Scientist: The target is the DUF3892 domain-containing protein from Kushneria: MHYRRVMATGCDPRGRITRLCNFSTGWVLVTATQAIREIETGRCQYYIQDDCGSSDLIVTRDREGCQLQVDPAGASRITLVNLLNC

The starting minibinder is: MSKKKRKLIEFVRMARKGSKAAMSYYEEAKAEGVLSKDSLAKMRHVAKNITPRNIKNFAKYAERVQ

Here is the predicted structure of the unmutated complex.
């Protein structure tokens, strides 16, 4: 399993996360759909990090489909919309 | 206020002026070697992608730095 640190997000007008980005070496940009597939198959895990710690991204489902959220059990305090935009 | 934090806040001022000022400040800060690789990567991204969201969220990041 690959661990990927998320440094930025993009979202649609409703605030739903549509893409994840990293500016360091390794990976650059993936769509939310691709990230969800990777998390659910166990190929990759995505996380955020701040000075309080790290939190994984988790997949949740609602009537509109799957979406990414920050695991509330994580130690970080930053939210996805307060990351940089990509 | 730490030296690192002052540099990040000053970068916000440069980013509000535009990409050229932000990029110039980033190159100077990179050469000084005081800031972490993570901070420099964020600065470079903002300098290349000047938007209200990026400036606002970088400013929040800068305020959180010890």
């Amino acid at each position: 399993m690959h661990y990927r640190r998320v440094m930025a997000t993009g979202c649609d007008p409703r605030g739903r996360i549509t893409r994840l980005c990293n500016f360091s070496t390794g990976w650059v940009l993936v769509t939310a759909t691709q990230a969800i597939r990777e998390i659910e198959t166990g190929r990759c895990q995505y996380y955020i990090q701040d000075d309080c710690g790290s939190s994984d991204l988790i997949v949740t489902r609602d009537r509109e489909g799957c979406q990414l959220q920050v695991d509330p059990a994580g130690a970080s305090r930053i939210t996805l919309v307060n990351l940089l935009n990509c | 206020m730490s030296k690192k934090k002052r540099k990040l806040i000053e970068f916000v001022r440069m980013a509000r002026k535009g990409s050229k000022a932000a990029m110039s400040y980033y190159e100077e800060a990179k050469a000084e070697g005081v800031l972490s690789k993570d901070s420099l990567a964020k600065m470079r991204h903002v300098a290349k992608n000047i938007t209200p969201r990026n400036i606002k969220n970088f400013a929040k990041y800068a305020e959180r730095v010890q």

Colleague: The structures and binding changes we discuss all come from computation, not measurement.

Scientist: What does the binder edit V46Q do?

Colleague: V46, in helix 3, rests against the target's L84. Glutamine is predicted to be very damaging, and the mutant has no reliable bound arrangement. A longer, polar side chain probably suits that leucine poorly. The starting design remains the template, the best design so far, on which each mutant is built.

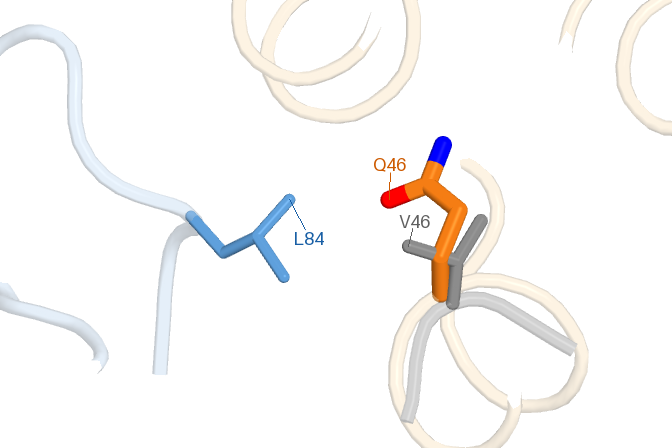
V46Q beside target L84, with the old side chain gray, the new one orange and target residues blue. Only one of the repeated predictions is pictured each time, with dashes for its possible hydrogen bonds; a bond that most other predictions lack is treated as absent in the text.

Scientist: And N54L, in helix 4?

Colleague: N54 lies against the target's N85 and hydrogen-bonds to its backbone. The calculation strongly disfavors leucine and cannot place the binder with confidence. Leucine is similar in size but has no amide, so the lost hydrogen bond is a likely cause.

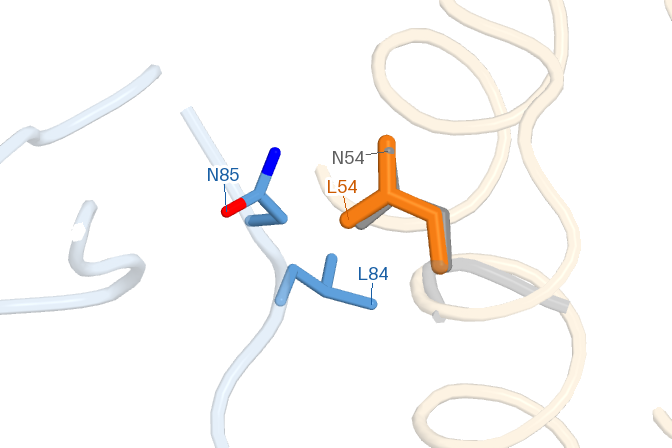
N54L, overlaid on the template's pose, near target L84 and N85.

Scientist: What about H45I/N54W/N57D?

Colleague: Binder H45 touches target F23 and L84 and, like N54, bonds to the backbone of N85. Binder N57 bonds to the target backbone at V81, N82 and L83. Together the edits are expected to hurt badly, and no dependable complex emerges. They may dismantle the backbone bonding, but I can't assign the loss to any one of them.

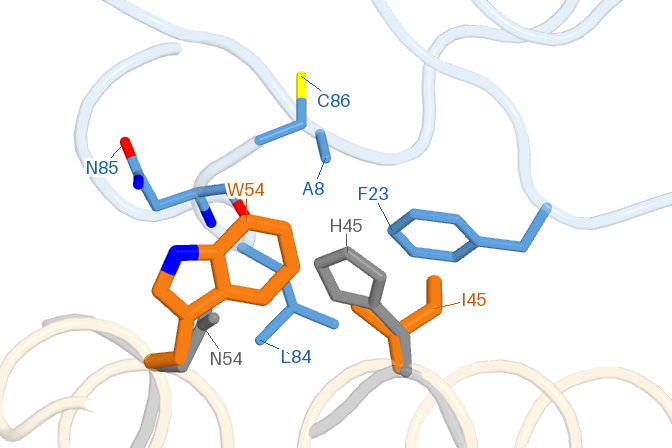
H45I and N54W, overlaid on the template's pose, with target F23, L84, N85 and C86.

Scientist: How does R64E fare?

Colleague: R64, in helix 4, only grazes target D51 and I78. Reversing its charge is strongly disfavored, leaving the binding position uncertain. Glutamate might repel D51, though such faint contacts don't fully explain so large an effect.

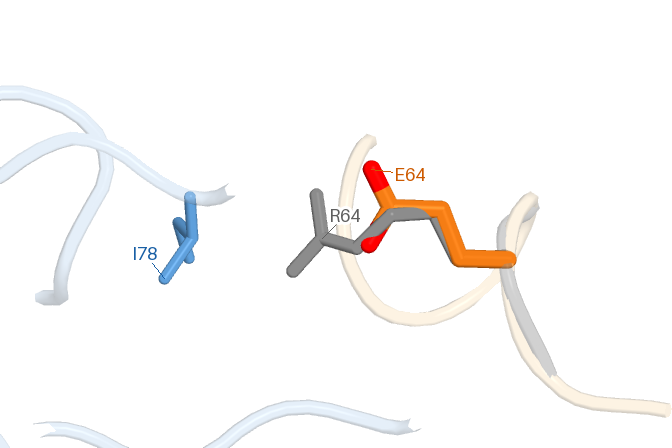
R64E, overlaid on the template's pose, near target I78.

Scientist: Suppose the only edit is N57H.

Colleague: Besides its backbone bonds, N57 sits against target N82 and L83. Histidine is predicted to be very damaging, with no convincing fit. Its ring can form hydrogen bonds, but probably not in the geometry that the smaller amide offers.

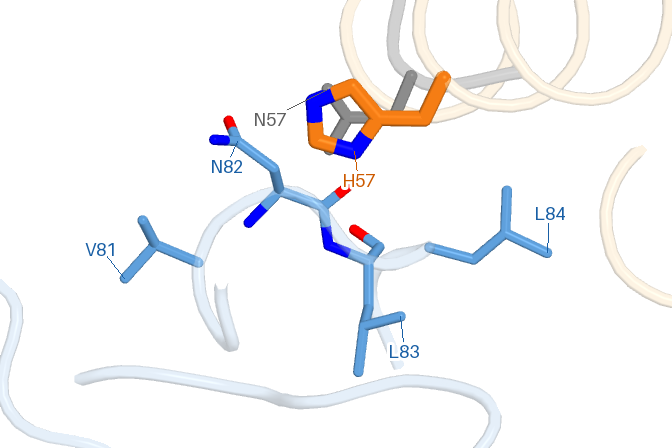
N57H alongside target V81, N82, L83 and L84.

Scientist: What happens with R53Y?

Colleague: R53, in helix 4, hydrogen-bonds to the target backbone at T9, V81 and L83 and to the T9 and N85 side chains, while leaning on V81 and N85. Tyrosine is strongly favored, and this mutant becomes the template. Y53 keeps the V81 and L83 bonds and packs against L84 and N85. Binder D38 gains a bond to target S24, binder A41 meets S24, and binder H45 reaches target C86, although N57 loses its bond to the target's N82 backbone. The stiffer ring may seat the whole binder better.

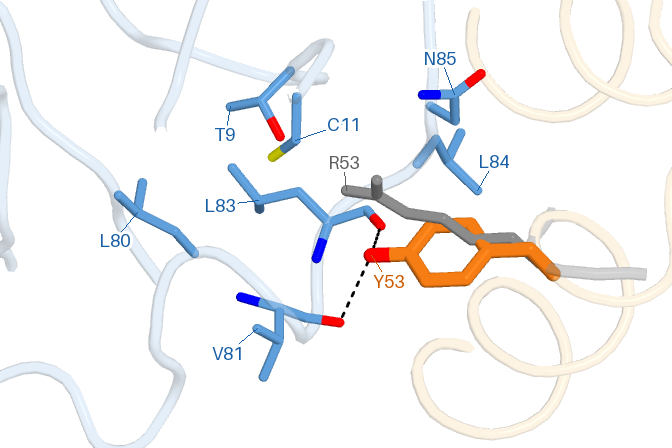
R53Y among target T9, V81, L83, L84 and N85.

Scientist: On that template, what does N57F do?

Colleague: N57 still bonds to the backbone of target V81 and L83 and touches N82 and L83. Phenylalanine is expected to hurt greatly, and the complex becomes uncertain. As with histidine, a bulky ring seems a poor substitute for the amide, and this ring cannot make those bonds at all.

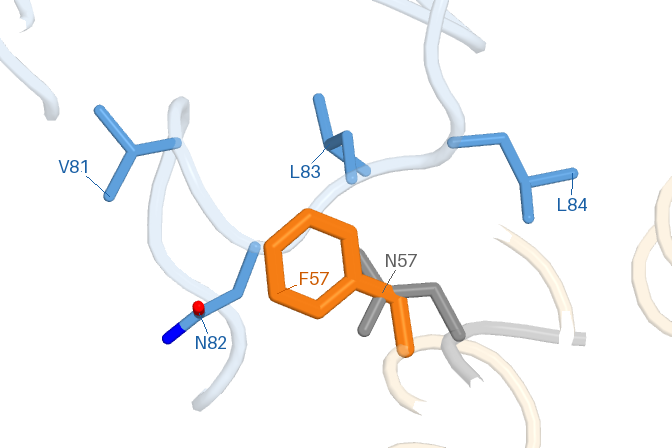
N57F alongside target V81, N82, L83 and L84.

Scientist: And R64T?

Colleague: In this template, R64 lies against target I78. The calculation strongly disfavors threonine, which loses that contact and merely brushes target D51. It is probably too short to cover the isoleucine as arginine's long chain does.

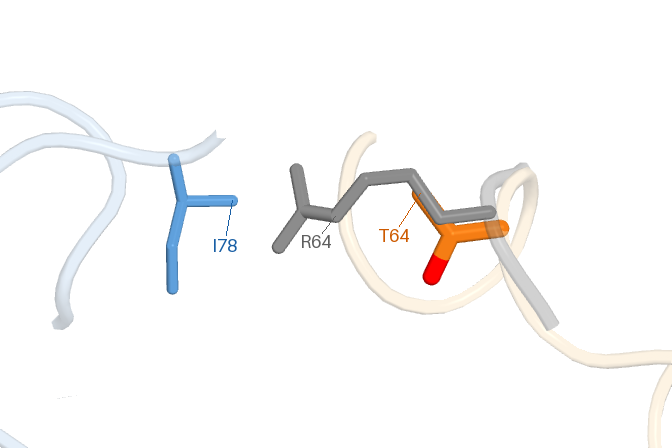
R64T near target I78.

Scientist: How about A41S/Y53E/F58H?

Colleague: A41, in helix 3, nestles against target F23 and S24. Y53 holds the target's V81 to N85 stretch, and F58, in helix 4, just skims target L84. The combination is predicted to be very damaging, with no trustworthy placement. Every edit puts a more polar group near a partly nonpolar surface, which may matter, but their effects can't be separated.

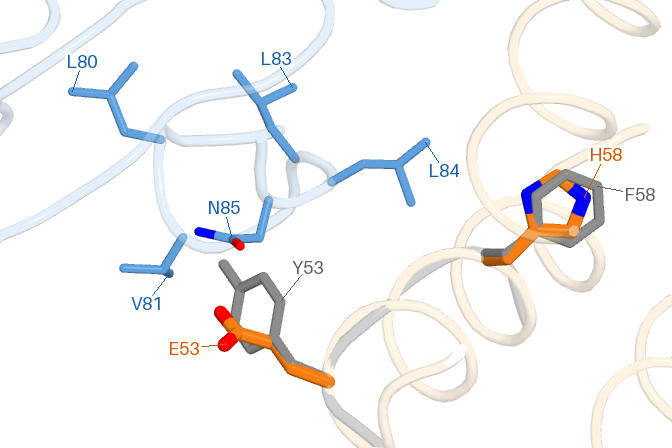
Y53E and F58H, overlaid on the template's pose, with target V81, L83, L84 and N85.

Scientist: What comes of K42M?

Colleague: K42, in helix 3, contacts target M7 and L84, with its positive charge close to target R5. Methionine is predicted to be advantageous and joins the template. It keeps both packing contacts, and binder D38 now touches M7 too. The likely benefit is keeping a long, flexible chain against the nonpolar patch while removing the repulsion.

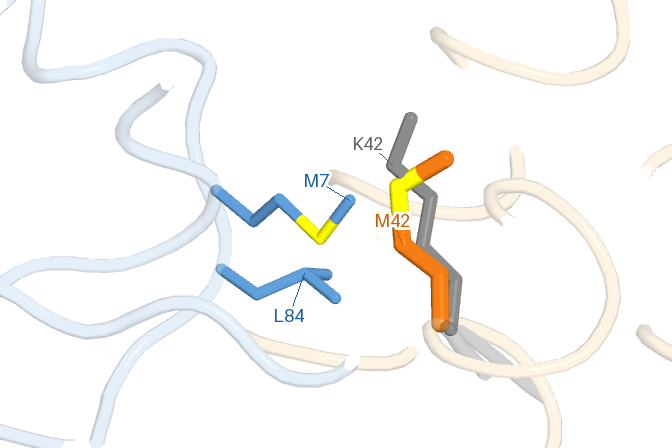
K42M beside target M7 and L84.

Scientist: What if the edit is H45W?

Colleague: H45, in helix 3, now fits against target F23, L84 and C86 while bonding to the N85 backbone. Tryptophan is heavily disfavored, and no clear binding mode appears. Its double ring may be too large to fit there and preserve the bond.

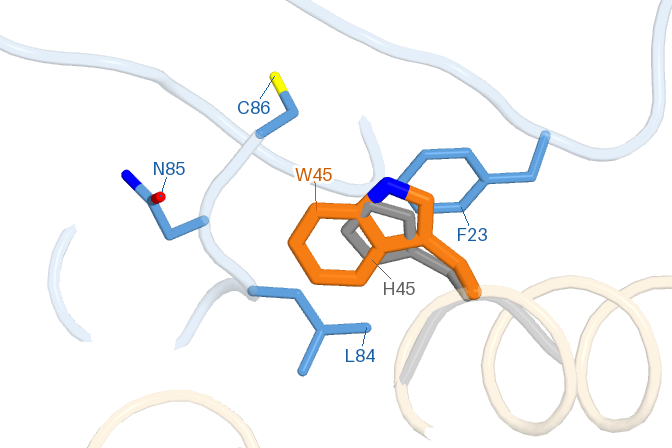
H45W, overlaid on the template's pose, with target F23, L84, N85 and C86.

Scientist: And K4R?

Colleague: K4, in helix 1, has no lasting contact with the target. Arginine is predicted to be tolerated, with essentially no change, so the template keeps lysine. The new residue makes no steady contact either, and retaining the charge away from the interface presumably alters little.

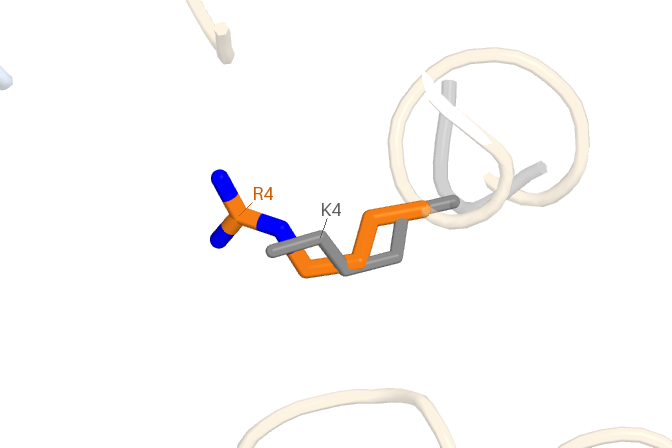
K4R, with no target residue close enough to draw.

Scientist: How does D38L turn out?

Colleague: D38, in helix 3, forms a salt bridge with target R5, touches M7 and hydrogen-bonds to S24. Leucine is expected to hurt severely, and the binder finds no reliable position. It can supply neither the charge nor the hydrogen bond, which probably accounts for the loss.

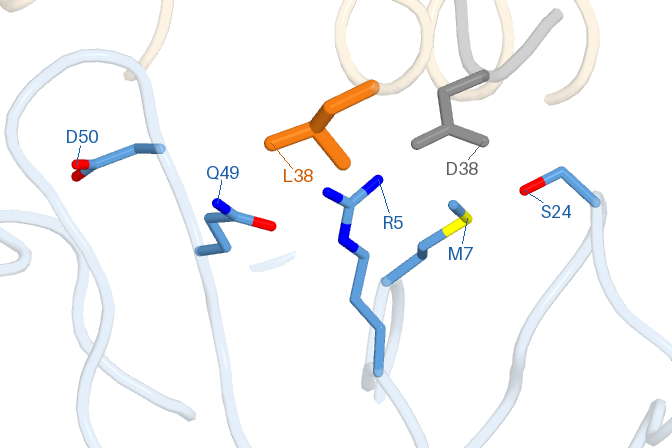
D38L near target R5, M7 and S24.

Scientist: And D38E at the same position?

Colleague: It replaces the same aspartate that meets target R5, M7 and S24. Glutamate is disfavored, though less than leucine. It keeps the salt bridge and lies against R5, but the M7 and S24 contacts disappear. Charge seems to be only part of the requirement, with aspartate's shorter reach suiting the other partners.

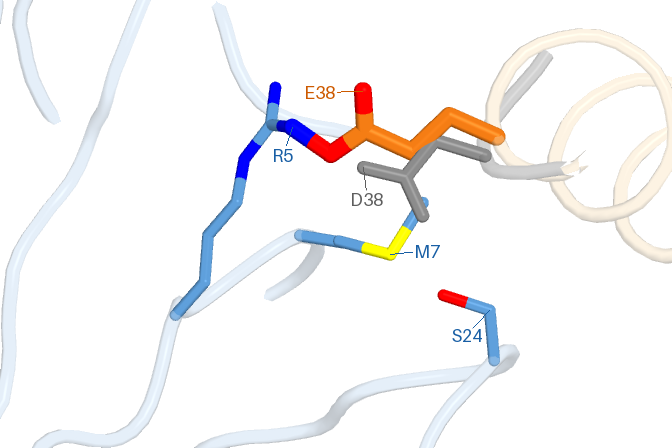
D38E near target R5, M7 and S24.

Scientist: What does R64Q do?

Colleague: R64 still rests on target I78. Glutamine is predicted to be damaging, and it only grazes target D50 and D51. The backbone of binder Q66 gains a bond to D51, but binder H45 loses target C86. With glutamate and threonine also disfavored, this position appears to prefer arginine's length, its positive charge, or both.

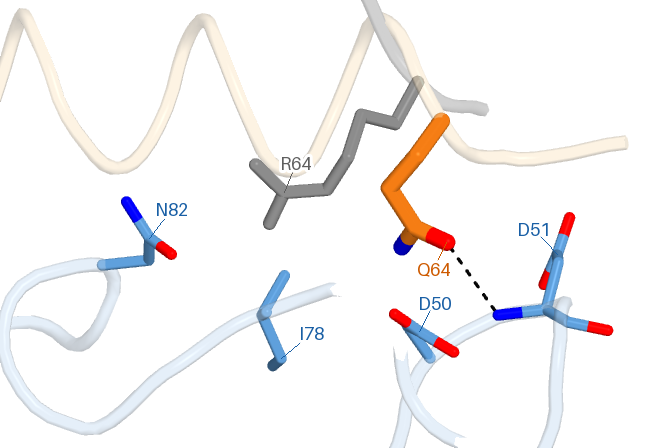
R64Q with target D50, D51, I78 and N82.

Scientist: What about E28K/P52A/Y61F?

Colleague: E28 is in helix 2, P52 and Y61 are in helix 4, and none steadily touches the target. The set is expected to help, and all three edits enter the template. The new residues make no steady contact either, although the backbone of binder Q66 gains a bond to target D51. Direct contacts don't explain the gain. Replacing proline might steady helix 4, but no edit is tested alone.

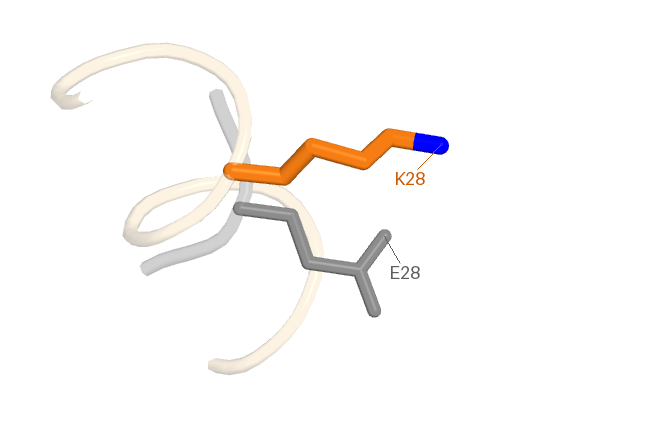
E28K, with no target residue close enough to draw.

Scientist: How does K37E/M42K/N57K fare?

Colleague: K37, in helix 3, touches target S24 and bonds to its backbone. M42 covers target M7 and L84, and N57 bonds to the backbone of target V81 and L83. The calculation strongly disfavors this mutant. E37 loses steady contact, K42 again puts a positive charge near target R5, and K57 keeps the V81 bond but drops the one to L83. Binder D38 and A41 also let go of S24, and D38 of M7. Undoing the favored K42M probably contributes, but each edit's share is unknown.

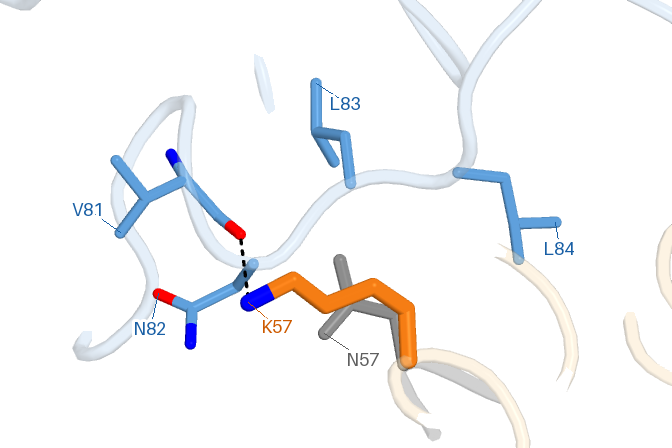
N57K alongside target V81, N82, L83 and L84.

Scientist: And K37R/D38G/Y53A?

Colleague: K37 holds target S24, and D38 meets target R5, M7 and S24. Y53 now bonds to the target's V81 backbone and lies against L84 and N85. The mutant is predicted to be very damaging, with no credible complex, so the template stands. Removing both the salt bridge and the ring plausibly weakens the hold of both helices, though the edits aren't isolated.

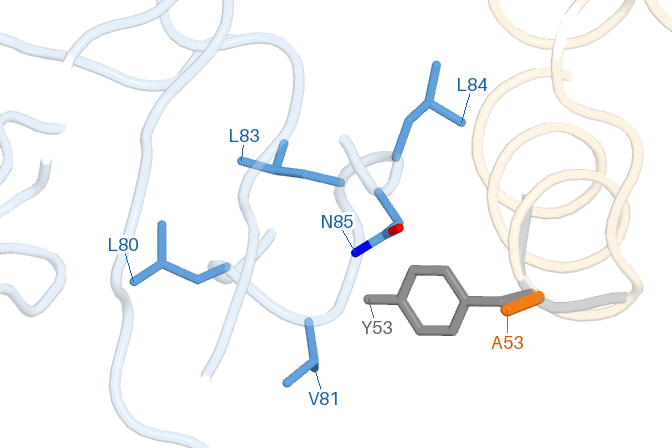
Y53A, overlaid on the template's pose, with target V81, L83, L84 and N85.

Scientist: Which design comes out best overall?

Colleague: The one carrying E28K/K42M/P52A/R53Y/Y61F, which is strongly favored over the start and has a confidently predicted interface: MSKKKRKLIEFVRMARKGSKAAMSYYEKAKAEGVLSKDSLAMMRHVAKNITAYNIKNFAKFAERVQ

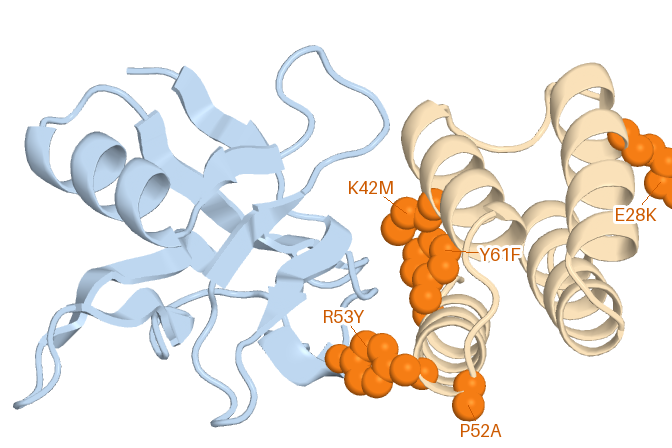
The final complex, with the target pale blue, the binder pale orange and side chains that differ from the start as orange spheres.

Scientist: So what does this target want from a binder?

Colleague: The predictions favor helices 3 and 4 packing around the target's L84 and hydrogen-bonding to the backbone from V81 to N85. On binder helix 4, that means tyrosine at 53, the compact amides of N54 and N57, and arginine at 64 reaching target I78.

On binder helix 3, they favor a short acid at 38 for target R5 and S24, uncharged methionine at 42 over target M7 and L84, histidine at 45 beside target F23, and nonpolar valine at 46. Binder K37 and A41 add contacts around S24, though neither is tested alone.

They argue against larger rings at 45, rings at 57, nonpolar replacements at 38 or 54, a longer acid at 38, a long polar residue at 46, shorter residues at 64, and positive charge at 42, next to the target's R5.